Client: My target is a phosphate ABC transporter substrate-binding protein from Nitrospirota: MLKSALLLMASIAIFWAAPVRAEDIAIIVNGQVDITSISLDDVREIYRGKIQFLAGKRLKPIDQAENQEIRKVFLGEILRMSKSEYTKHWMHLVFLEGTNAPVLRDDSTAVIESVRESEGAIGYVWSSEAVHAKGVKVVSTLHTTAKK

The starting binder is a nanobody: QVQLVESGGGSVQAGGSLRLSCVASGDLSSFDVVGWFRQAPGKEREGVAALFVSDGRTYYADSVKGRFTVSLDNAKNTVYLQMNSLKPEDTALYYCAARKFKITGGNVVVDKSYWGQGTQVTVSA

Predicted starting complex, target first:
């Protein structure tokens, strides 16, 4: 009797809503490069293909896969482009300028690994994911209202 | 398989005009982007103009914007480049190109790419 009532109450109490909070987007570069900060305007122009070099290094922008929520937030808030606009933008640049579209990685773990391995790489991850990432450094932060 | 054959090149004085044509052996409507490239002596090949087949939107290199116009005649399966106000620095071998892209998970990758043999444009001072 009492043990069954306690289990029912514990079951009801266990379903508390996880805290919902906005998370920042961290812009990361290789830990070995001599770059300490990049403005969000410059990040936008890097991912739009207008800025291809910084501090004498050819940049290699890295995108998150389409199924990652961070990509949607990054496109909308930093690039200020829809998915369709971004795709067509890169199609025409690949055609006219011969630049490579940003390299796609499946998730933040793969992005961090790629940035660690290449001195020209630049990527975006949630700030909480950058805190313990070895071999990379944060050069810009976007404060968002989006959920992780 | 698509073959692209350019024509209309030649010599012209600065300030003059030329119209390049590119006739395709295959259906250009199957591509995403068609357009023109050029290669000047001692320089790398550069994009000049692009046209999106689906909606007719056009894009131009900064150096030719306002002077060159790319167009597509679907009935003739022909891409044109109208070149006005020509300058000596426009001297180059001009290539027609067509590309199809593959979009997977948000990744933009060239799937198929076809090039013509080129037509020479020479602009004298």
């Amino acid at each position: 009797m009492l043990k069954s009532a306690l289990l029912l109450m514990a079951s009801i109490a266990i379903f508390w809503a996880a805290p919902v909070r906005a998370e920042d987007i961290a812009i990361i570069v290789n830990g070995q490069v001599d770059i300490t900060s990049i403005s969000l305007d410059d990040v936008r122009e890097i991912y739009r293909g207008k800025i291809q070099f910084l501090a004498g290094k050819r940049l290699k922008p890295i995108d998150q896969a389409e199924n990652q929520e961070i990509r949607k937030v990054f496109l909308g808030e930093i690039l200020r482009m829809s998915k369709s606009e971004y795709t067509k933008h890169w199609m025409h640049l690949v055609f006219l300028e011969g630049t490579n579209a940003p390299v796609l990685r499946d998730d933040s773990t793969a992005v961090i690994e790629s940035v660690r391995e290449s001195e020209g790489a630049i990527g975006y991850v949630w700030s909480s994911e950058a805190v313990h990432a070895k071999g990379v450094k944060v050069v810009s932060t976007l404060h968002t209202t989006a959920k992780k | 398989q698509v073959q692209l054959v350019e024509s209309g090149g030649g010599s012209v004085q600065a300030g003059g005009s030329l119209r390049l044509s590119c006739v395709a052996s295959g259906d250009l409507s199957s591509f995403d982007v068609v357009g023109w490239f050029r290669q000047a002596p001692g320089k790398e090949r550069e994009g000049v103009a692009a046209l999106f087949v689906s909606d007719g939107r056009t894009y131009y290199a900064d150096s030719v914007k306002g002077r060159f116009t790319v167009s597509l005649d679907n009935a003739k399966n022909t891409v044109y480049l109208q070149m006005n106000s020509l300058k000596p620095e426009d001297t180059a071998l001009y290539y027609c190109a067509a590309r199809k892209f593959k979009i997977t998970g948000g990744n933009v990758v060239v799937d198929k790419s076809y090039w013509g043999q080129g037509t020479q444009v020479t602009v004298s001072a």

How does it sit?

Consultant: The structures and outcomes here all come from computation, with no assay behind them. Numbering runs sequentially along each chain, not by an antibody scheme.

The nanobody wraps around a target helix. Its Val33, Phe37, Ala50, Ala97 and Arg99 surround the target's Phe95, while its Phe52, Phe101, Ile103 and Val108 cover target Met91. Binder Asp55 forms a salt bridge with target Lys88, and framework Gly47 makes a backbone hydrogen bond with target Leu96. The CDR3 loop also reaches the target's Glu66, Arg71 and Leu104.

Client: Evaluate valine in place of Gly105, a CDR3 residue whose backbone bonds to target Glu66: better binder, worse binder, or equivalent?

Consultant: A far worse binder, by prediction. Valine rests against the target's Glu66 and Leu104, but the hydrogen bond is gone. A side chain branching so near the backbone may distort this loop.

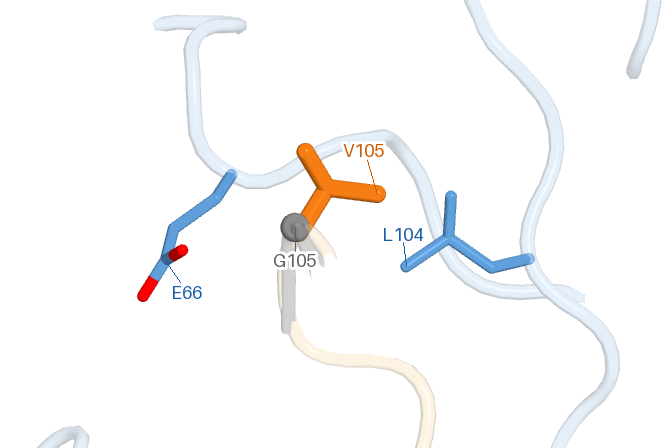
Valine in place of Gly105 near target Glu66 and Leu104, with the old residue gray, the new one orange and the target blue. Each close-up shows one of several predicted models, with close polar atoms joined by dashes; only those that persist from model to model count as bonds in the text.

Client: Does glycine in place of Asn107, which lies against target Leu104, push affinity up or down?

Consultant: Up, in the prediction, making this the current lead. Gly107 only grazes Leu104. Binder Val108 gains contact with target Ala101, while binder Gly106 loses its bond to target Glu66. Glycine's flexibility may let CDR3 settle more comfortably.

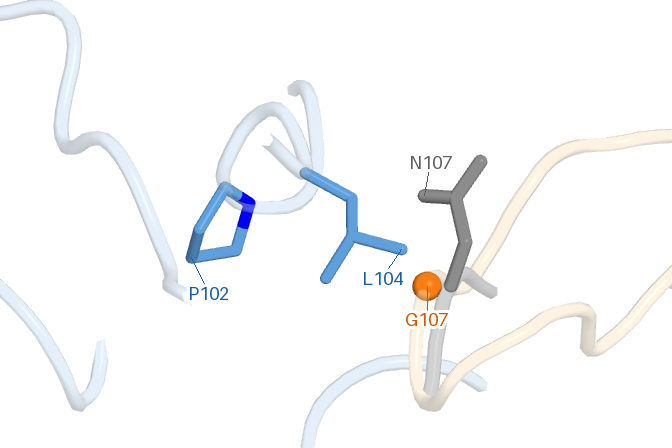
Glycine in place of Asn107, with target Pro102 and Leu104.

Client: In CDR3, Arg99 touches target Phe95 and bonds to the backbone of target Val94. Does threonine in place of Arg99 leave binding unchanged?

Consultant: No, predicted binding goes up, and this becomes the current lead. Threonine keeps the Phe95 contact without the hydrogen bond, and the recent Ala101 contact disappears. A compact side chain may fit better beside the aromatic ring.

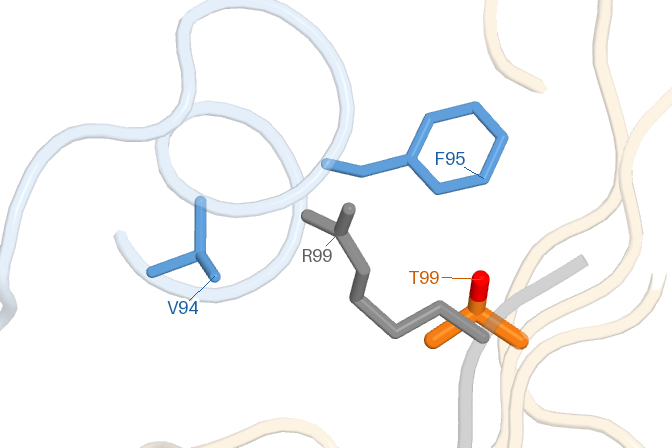
Threonine in place of Arg99, with target Val94 and Phe95.

Client: How is recognition affected by leucine in place of Ala97, histidine in place of Thr99 and glutamate in place of Phe101? All three originals touch target Phe95, and Phe101 also meets Met91 and Val94.

Consultant: Predicted recognition suffers badly, and no reliable binding arrangement emerges. Crowding Phe95 while putting a charge on a hydrophobic patch could explain it, though no single replacement can be blamed.

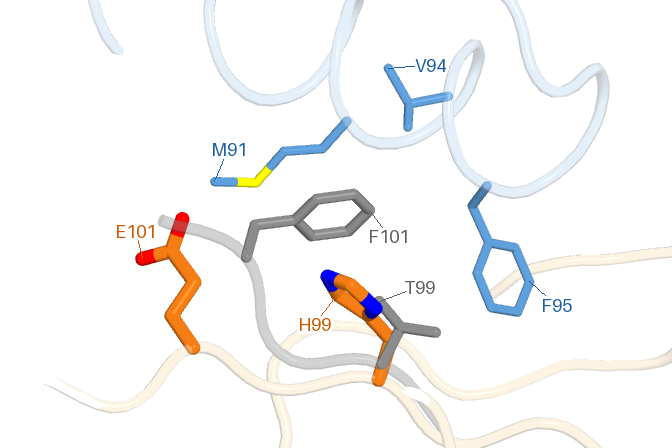
Glutamate in place of Phe101 and histidine in place of Thr99, overlaid on the earlier pose with target Met91, Val94 and Phe95.

Client: Take glutamine in place of Thr99, serine in place of Thr104 and asparagine in place of Gly107. Thr99 contacts target Phe95, and the other two skim target Leu104. Do they reduce affinity?

Consultant: Yes, they reduce predicted affinity. Gln99 and Ser104 keep similar contacts, and Asn107 leans on Leu104. Binder Gly105 switches its backbone bond from target Leu104 to Glu66, and binder Phe101 leaves Phe95, suggesting a less favorable seating of CDR3.

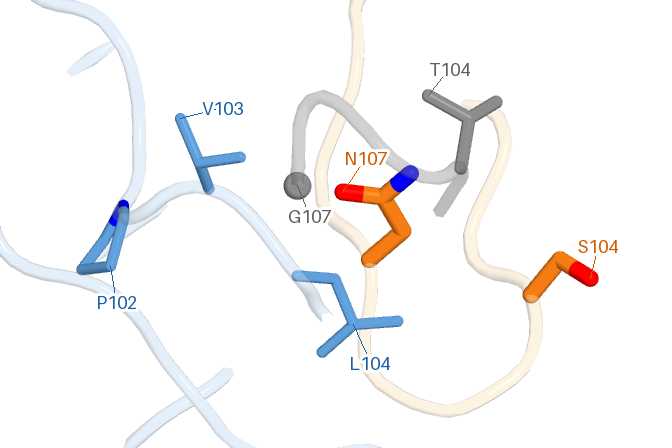
Asparagine in place of Gly107 and serine in place of Thr104, with target Pro102, Val103 and Leu104.

Client: Any binding penalty from asparagine in place of Val33, methionine in place of Phe101 and aspartate in place of Gly105? The first two originals touch target Phe95, while Gly105's backbone bonds to target Leu104 and Arg105.

Consultant: Yes, a large predicted penalty. Asn33 adds a hydrogen bond to target His92, but Met101 misses Phe95 and Asp105 loses the bond to target Arg105. Poorer hydrophobic cover around Phe95 may contribute.

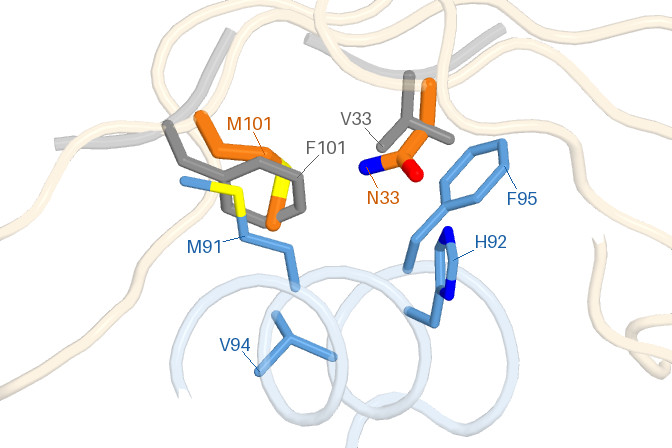
Methionine in place of Phe101 and asparagine in place of Val33, with target Met91, His92, Val94 and Phe95.

Client: Evaluate isoleucine in place of Phe52, valine in place of Ile103 and asparagine in place of Gly107. Phe52, in CDR2, covers target Lys88, Met91 and His92, while the others brush target Leu104.

Consultant: About equivalent in predicted binding, so the current lead stays. Ile52 retains only Lys88, while binder Val103, Asn107 and Val33 meet target Thr87, Leu104 and Met91, respectively. Gains and losses may offset each other.

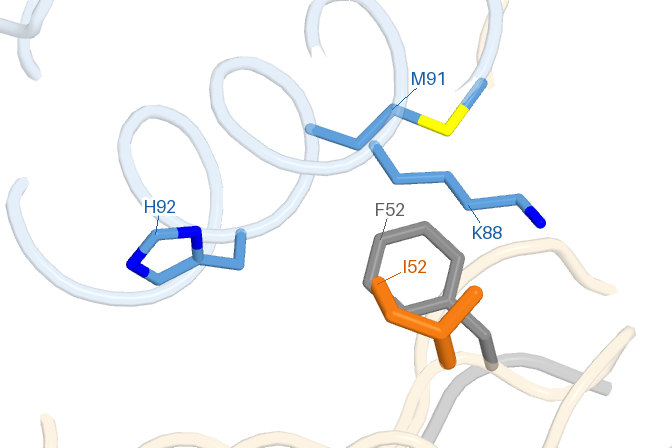
Isoleucine in place of Phe52, with target Lys88, Met91 and His92.

Client: Gly107 lightly touches the target from Pro102 to Leu104. Would glutamate in place of Gly107 push affinity up or down?

Consultant: Far down, as modelled. The binder shifts, and glutamate finds no lasting partner. The backbone bond to target Leu104 and binder Val108's contact with target Trp90 both go. This bend in the loop probably cannot accommodate a long, charged side chain.

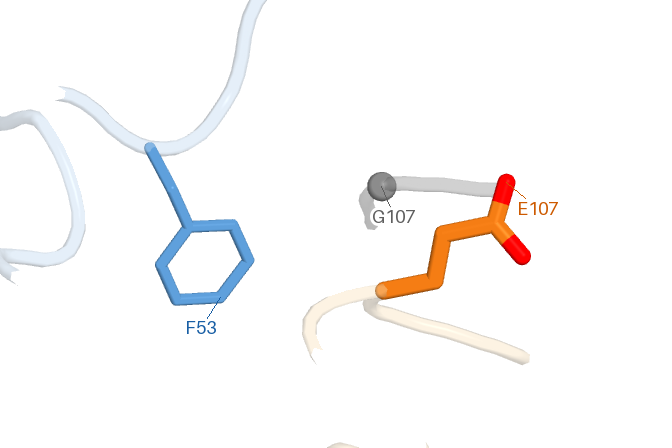
Glutamate in place of Gly107, with the old binder overlaid on the new pose and target Phe53 drawn.

Client: Does lysine in place of Val108, which sits against target Trp90 and Met91, leave binding unchanged?

Consultant: No, predicted binding drops sharply, and the binder cannot be placed with confidence. The likely cause is the cost of burying a charge against those hydrophobic residues.

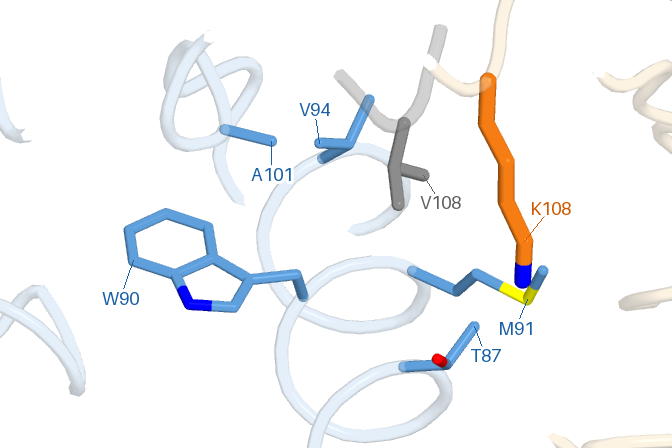
Lysine in place of Val108, overlaid on the earlier pose with target Thr87, Trp90, Met91, Val94 and Ala101.

Client: Help me understand recognition with aspartate in place of Ser54, aspartate in place of Thr104 and arginine in place of Gly105. Ser54 hydrogen-bonds to target Lys88, Thr104 grazes target Leu104, and Gly105 bonds to the target strand at Leu104 and Arg105.

Consultant: Predicted recognition improves, and all three enter the current lead. Asp54 forms a salt bridge with Lys88, while Asp104 still makes little contact. The binder's Arg105 keeps both backbone bonds and lies against the target's Arg105, despite their like charges. The salt bridge or the added packing may help, but their contributions cannot be separated.

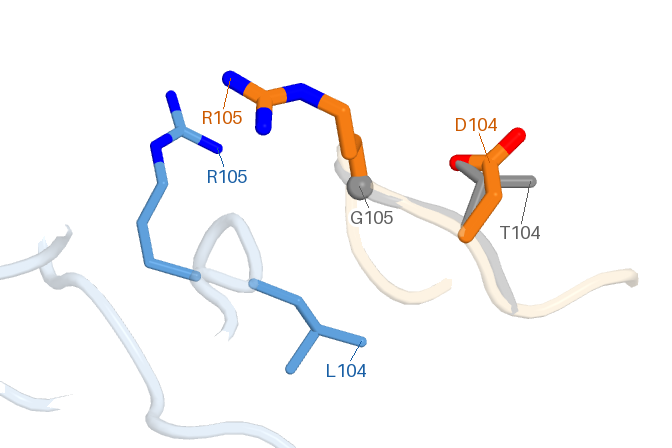
Arginine in place of Gly105 and aspartate in place of Thr104, with target Leu104 and Arg105.

Client: Do proline in place of Gly35, leucine in place of Ile103 and leucine in place of Val108 reduce affinity? Gly35, in CDR1, just reaches target Phe95, Ile103 skims target Thr87 and Leu104, and Val108 contacts target Trp90 and Met91.

Consultant: Yes, computed affinity falls steeply. Each new residue makes more contact, yet binder Gly47 and Ala50 lose their hold on target Leu96, and binder Phe52 leaves target His92. The added bulk may lever the nanobody away from the helix.

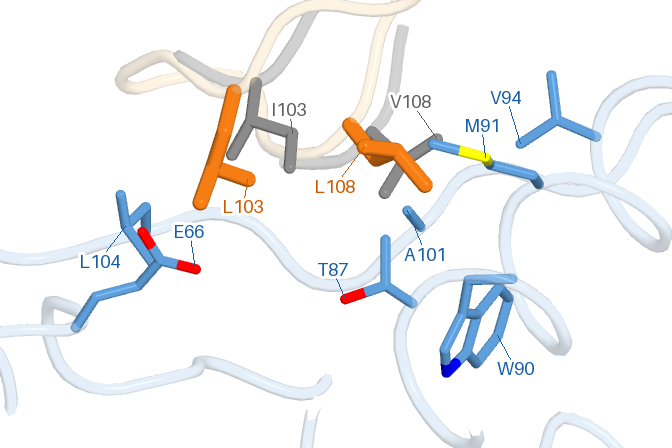
Leucine in place of both Val108 and Ile103, with target Glu66, Thr87, Trp90, Met91, Val94, Ala101 and Leu104.

Client: Any penalty from arginine in place of Thr99, asparagine in place of Gly107 and alanine in place of Val109? Thr99 touches target Phe95, Gly107 brushes the target strand, and Val109 has no consistent partner.

Consultant: Yes, a predicted penalty. Arg99 bonds to target Val94 again, Asn107 bonds to target Arg71 and Pro102, and Ala109 stays unengaged. However, some packing on the target's Met91, Phe95 and Leu96 is lost, which may outweigh the extra hydrogen bonds.

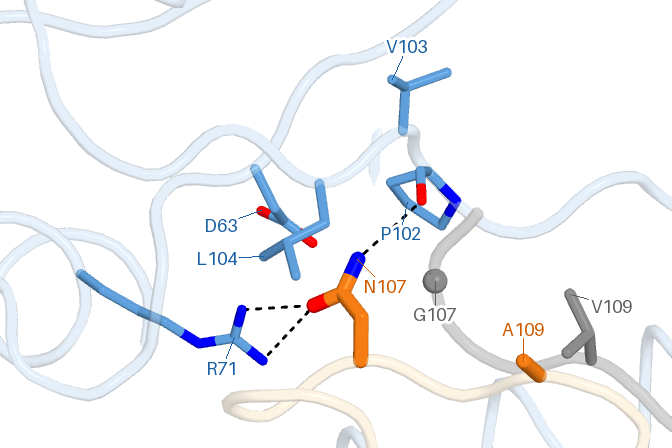
Asparagine in place of Gly107 and alanine in place of Val109, with target Asp63, Arg71, Pro102, Val103 and Leu104.

Client: Evaluate glutamate in place of Asp32, a CDR1 residue resting on target Met91: better, worse, or equivalent?

Consultant: Roughly equivalent in the prediction, and it is not carried forward. Glutamate keeps the charge and the Met91 contact, which may be enough, although two contacts elsewhere, with target Phe95 and Leu96, slip away.

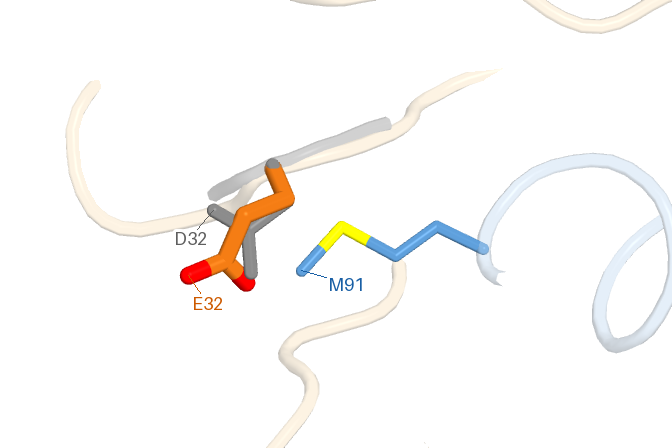
Glutamate in place of Asp32, with target Met91.

Client: Which way does affinity move with glycine in place of Tyr59, which lies on target His92 from CDR2?

Consultant: Neither direction, it seems from the prediction, so the current lead stands. Glycine hardly reaches target His92 or Leu96, and binder Arg57 comes near the like-charged target Lys88. The tyrosine ring appears dispensable.

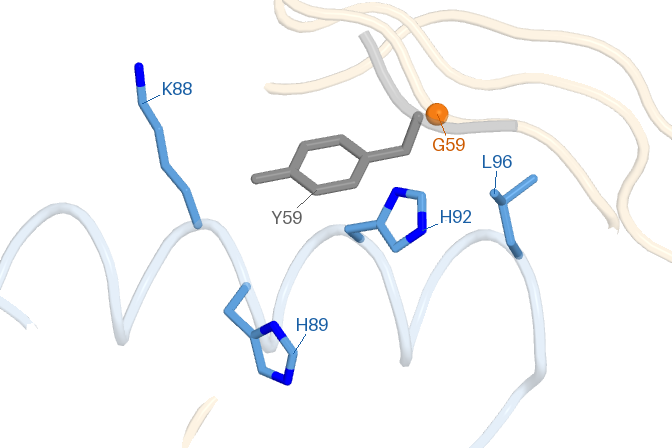
Glycine in place of Tyr59, with target Lys88, His89, His92 and Leu96.

Client: Does leucine in place of Gly35, with its faint contact to target Phe95, leave binding unchanged?

Consultant: No, modelled binding goes down a long way. Leucine presses on Phe95, but binder Asp32, Val33 and Phe37 lose contact with target Met91, Phe95 and Leu96, respectively. Glycine probably leaves room that the target's ring needs, which also fits the variant containing proline here.

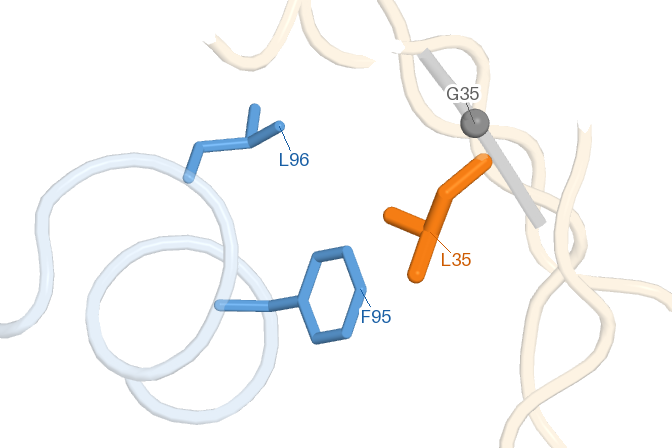
Leucine in place of Gly35, with target Phe95 and Leu96.

Client: What happens to recognition with tyrosine in place of Gly106, which only skirts target Ala101, Pro102 and Val103?

Consultant: Predicted recognition looks essentially the same, and the replacement is not kept. Tyrosine touches those residues just as lightly, while the binder's and target's Arg105 stop packing together. The ring may point mostly into solvent.

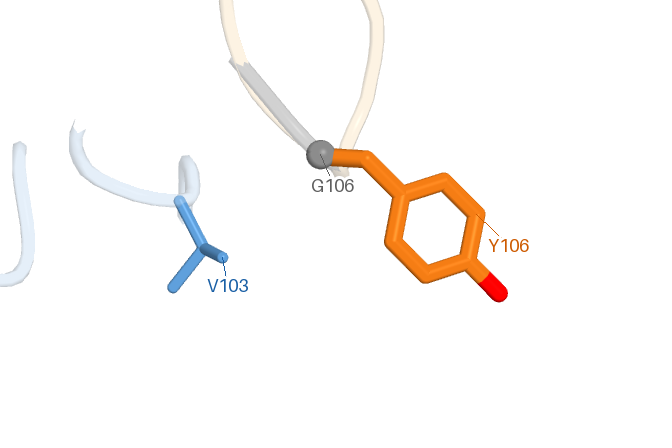
Tyrosine in place of Gly106, with target Val103.

Client: Which design comes out best overall?

Consultant: The one carrying Asp54, Thr99, Asp104, Arg105 and Gly107: QVQLVESGGGSVQAGGSLRLSCVASGDLSSFDVVGWFRQAPGKEREGVAALFVDDGRTYYADSVKGRFTVSLDNAKNTVYLQMNSLKPEDTALYYCAATKFKIDRGGVVVDKSYWGQGTQVTVSA

It is predicted to bind far better than the starting design, and its interface is modelled with confidence.

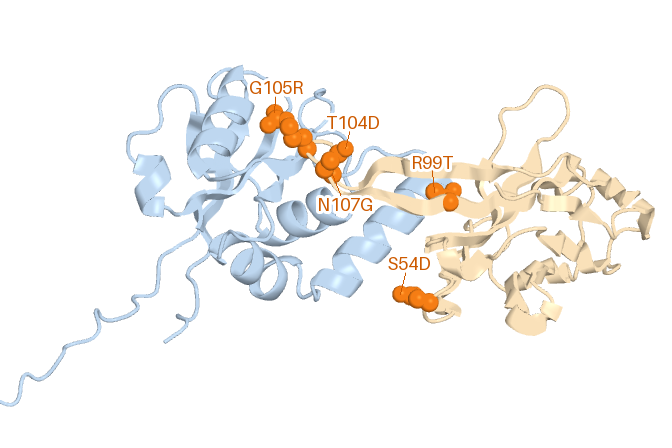
The final complex, with the target pale blue, the binder pale orange and the side chains that differ from the start as orange spheres.

Client: So what does this target want from a binder?

Consultant: The predictions favor a snug, mostly hydrophobic pocket for the target's Phe95, built from binder Val33, Phe37, Ala50, Ala97 and Phe101, with compact threonine at 99 and glycine leaving space at 35. They also favor a small hydrophobic residue, valine, at 108 against target Trp90 and Met91.

Around that core, the favored design sets acidic side chains at 54 and 55 beside target Lys88 and keeps a flexible glycine at 107. Backbone bonds tie binder positions 47 and 105 to target Leu96 and Leu104. Binder positions 32, 59 and 106 tolerate the replacements tried.

The predictions argue against bulk at 35, valine at 105, glutamate at 107 and lysine at 108, and against gaining hydrogen bonds at the expense of packing on the helix.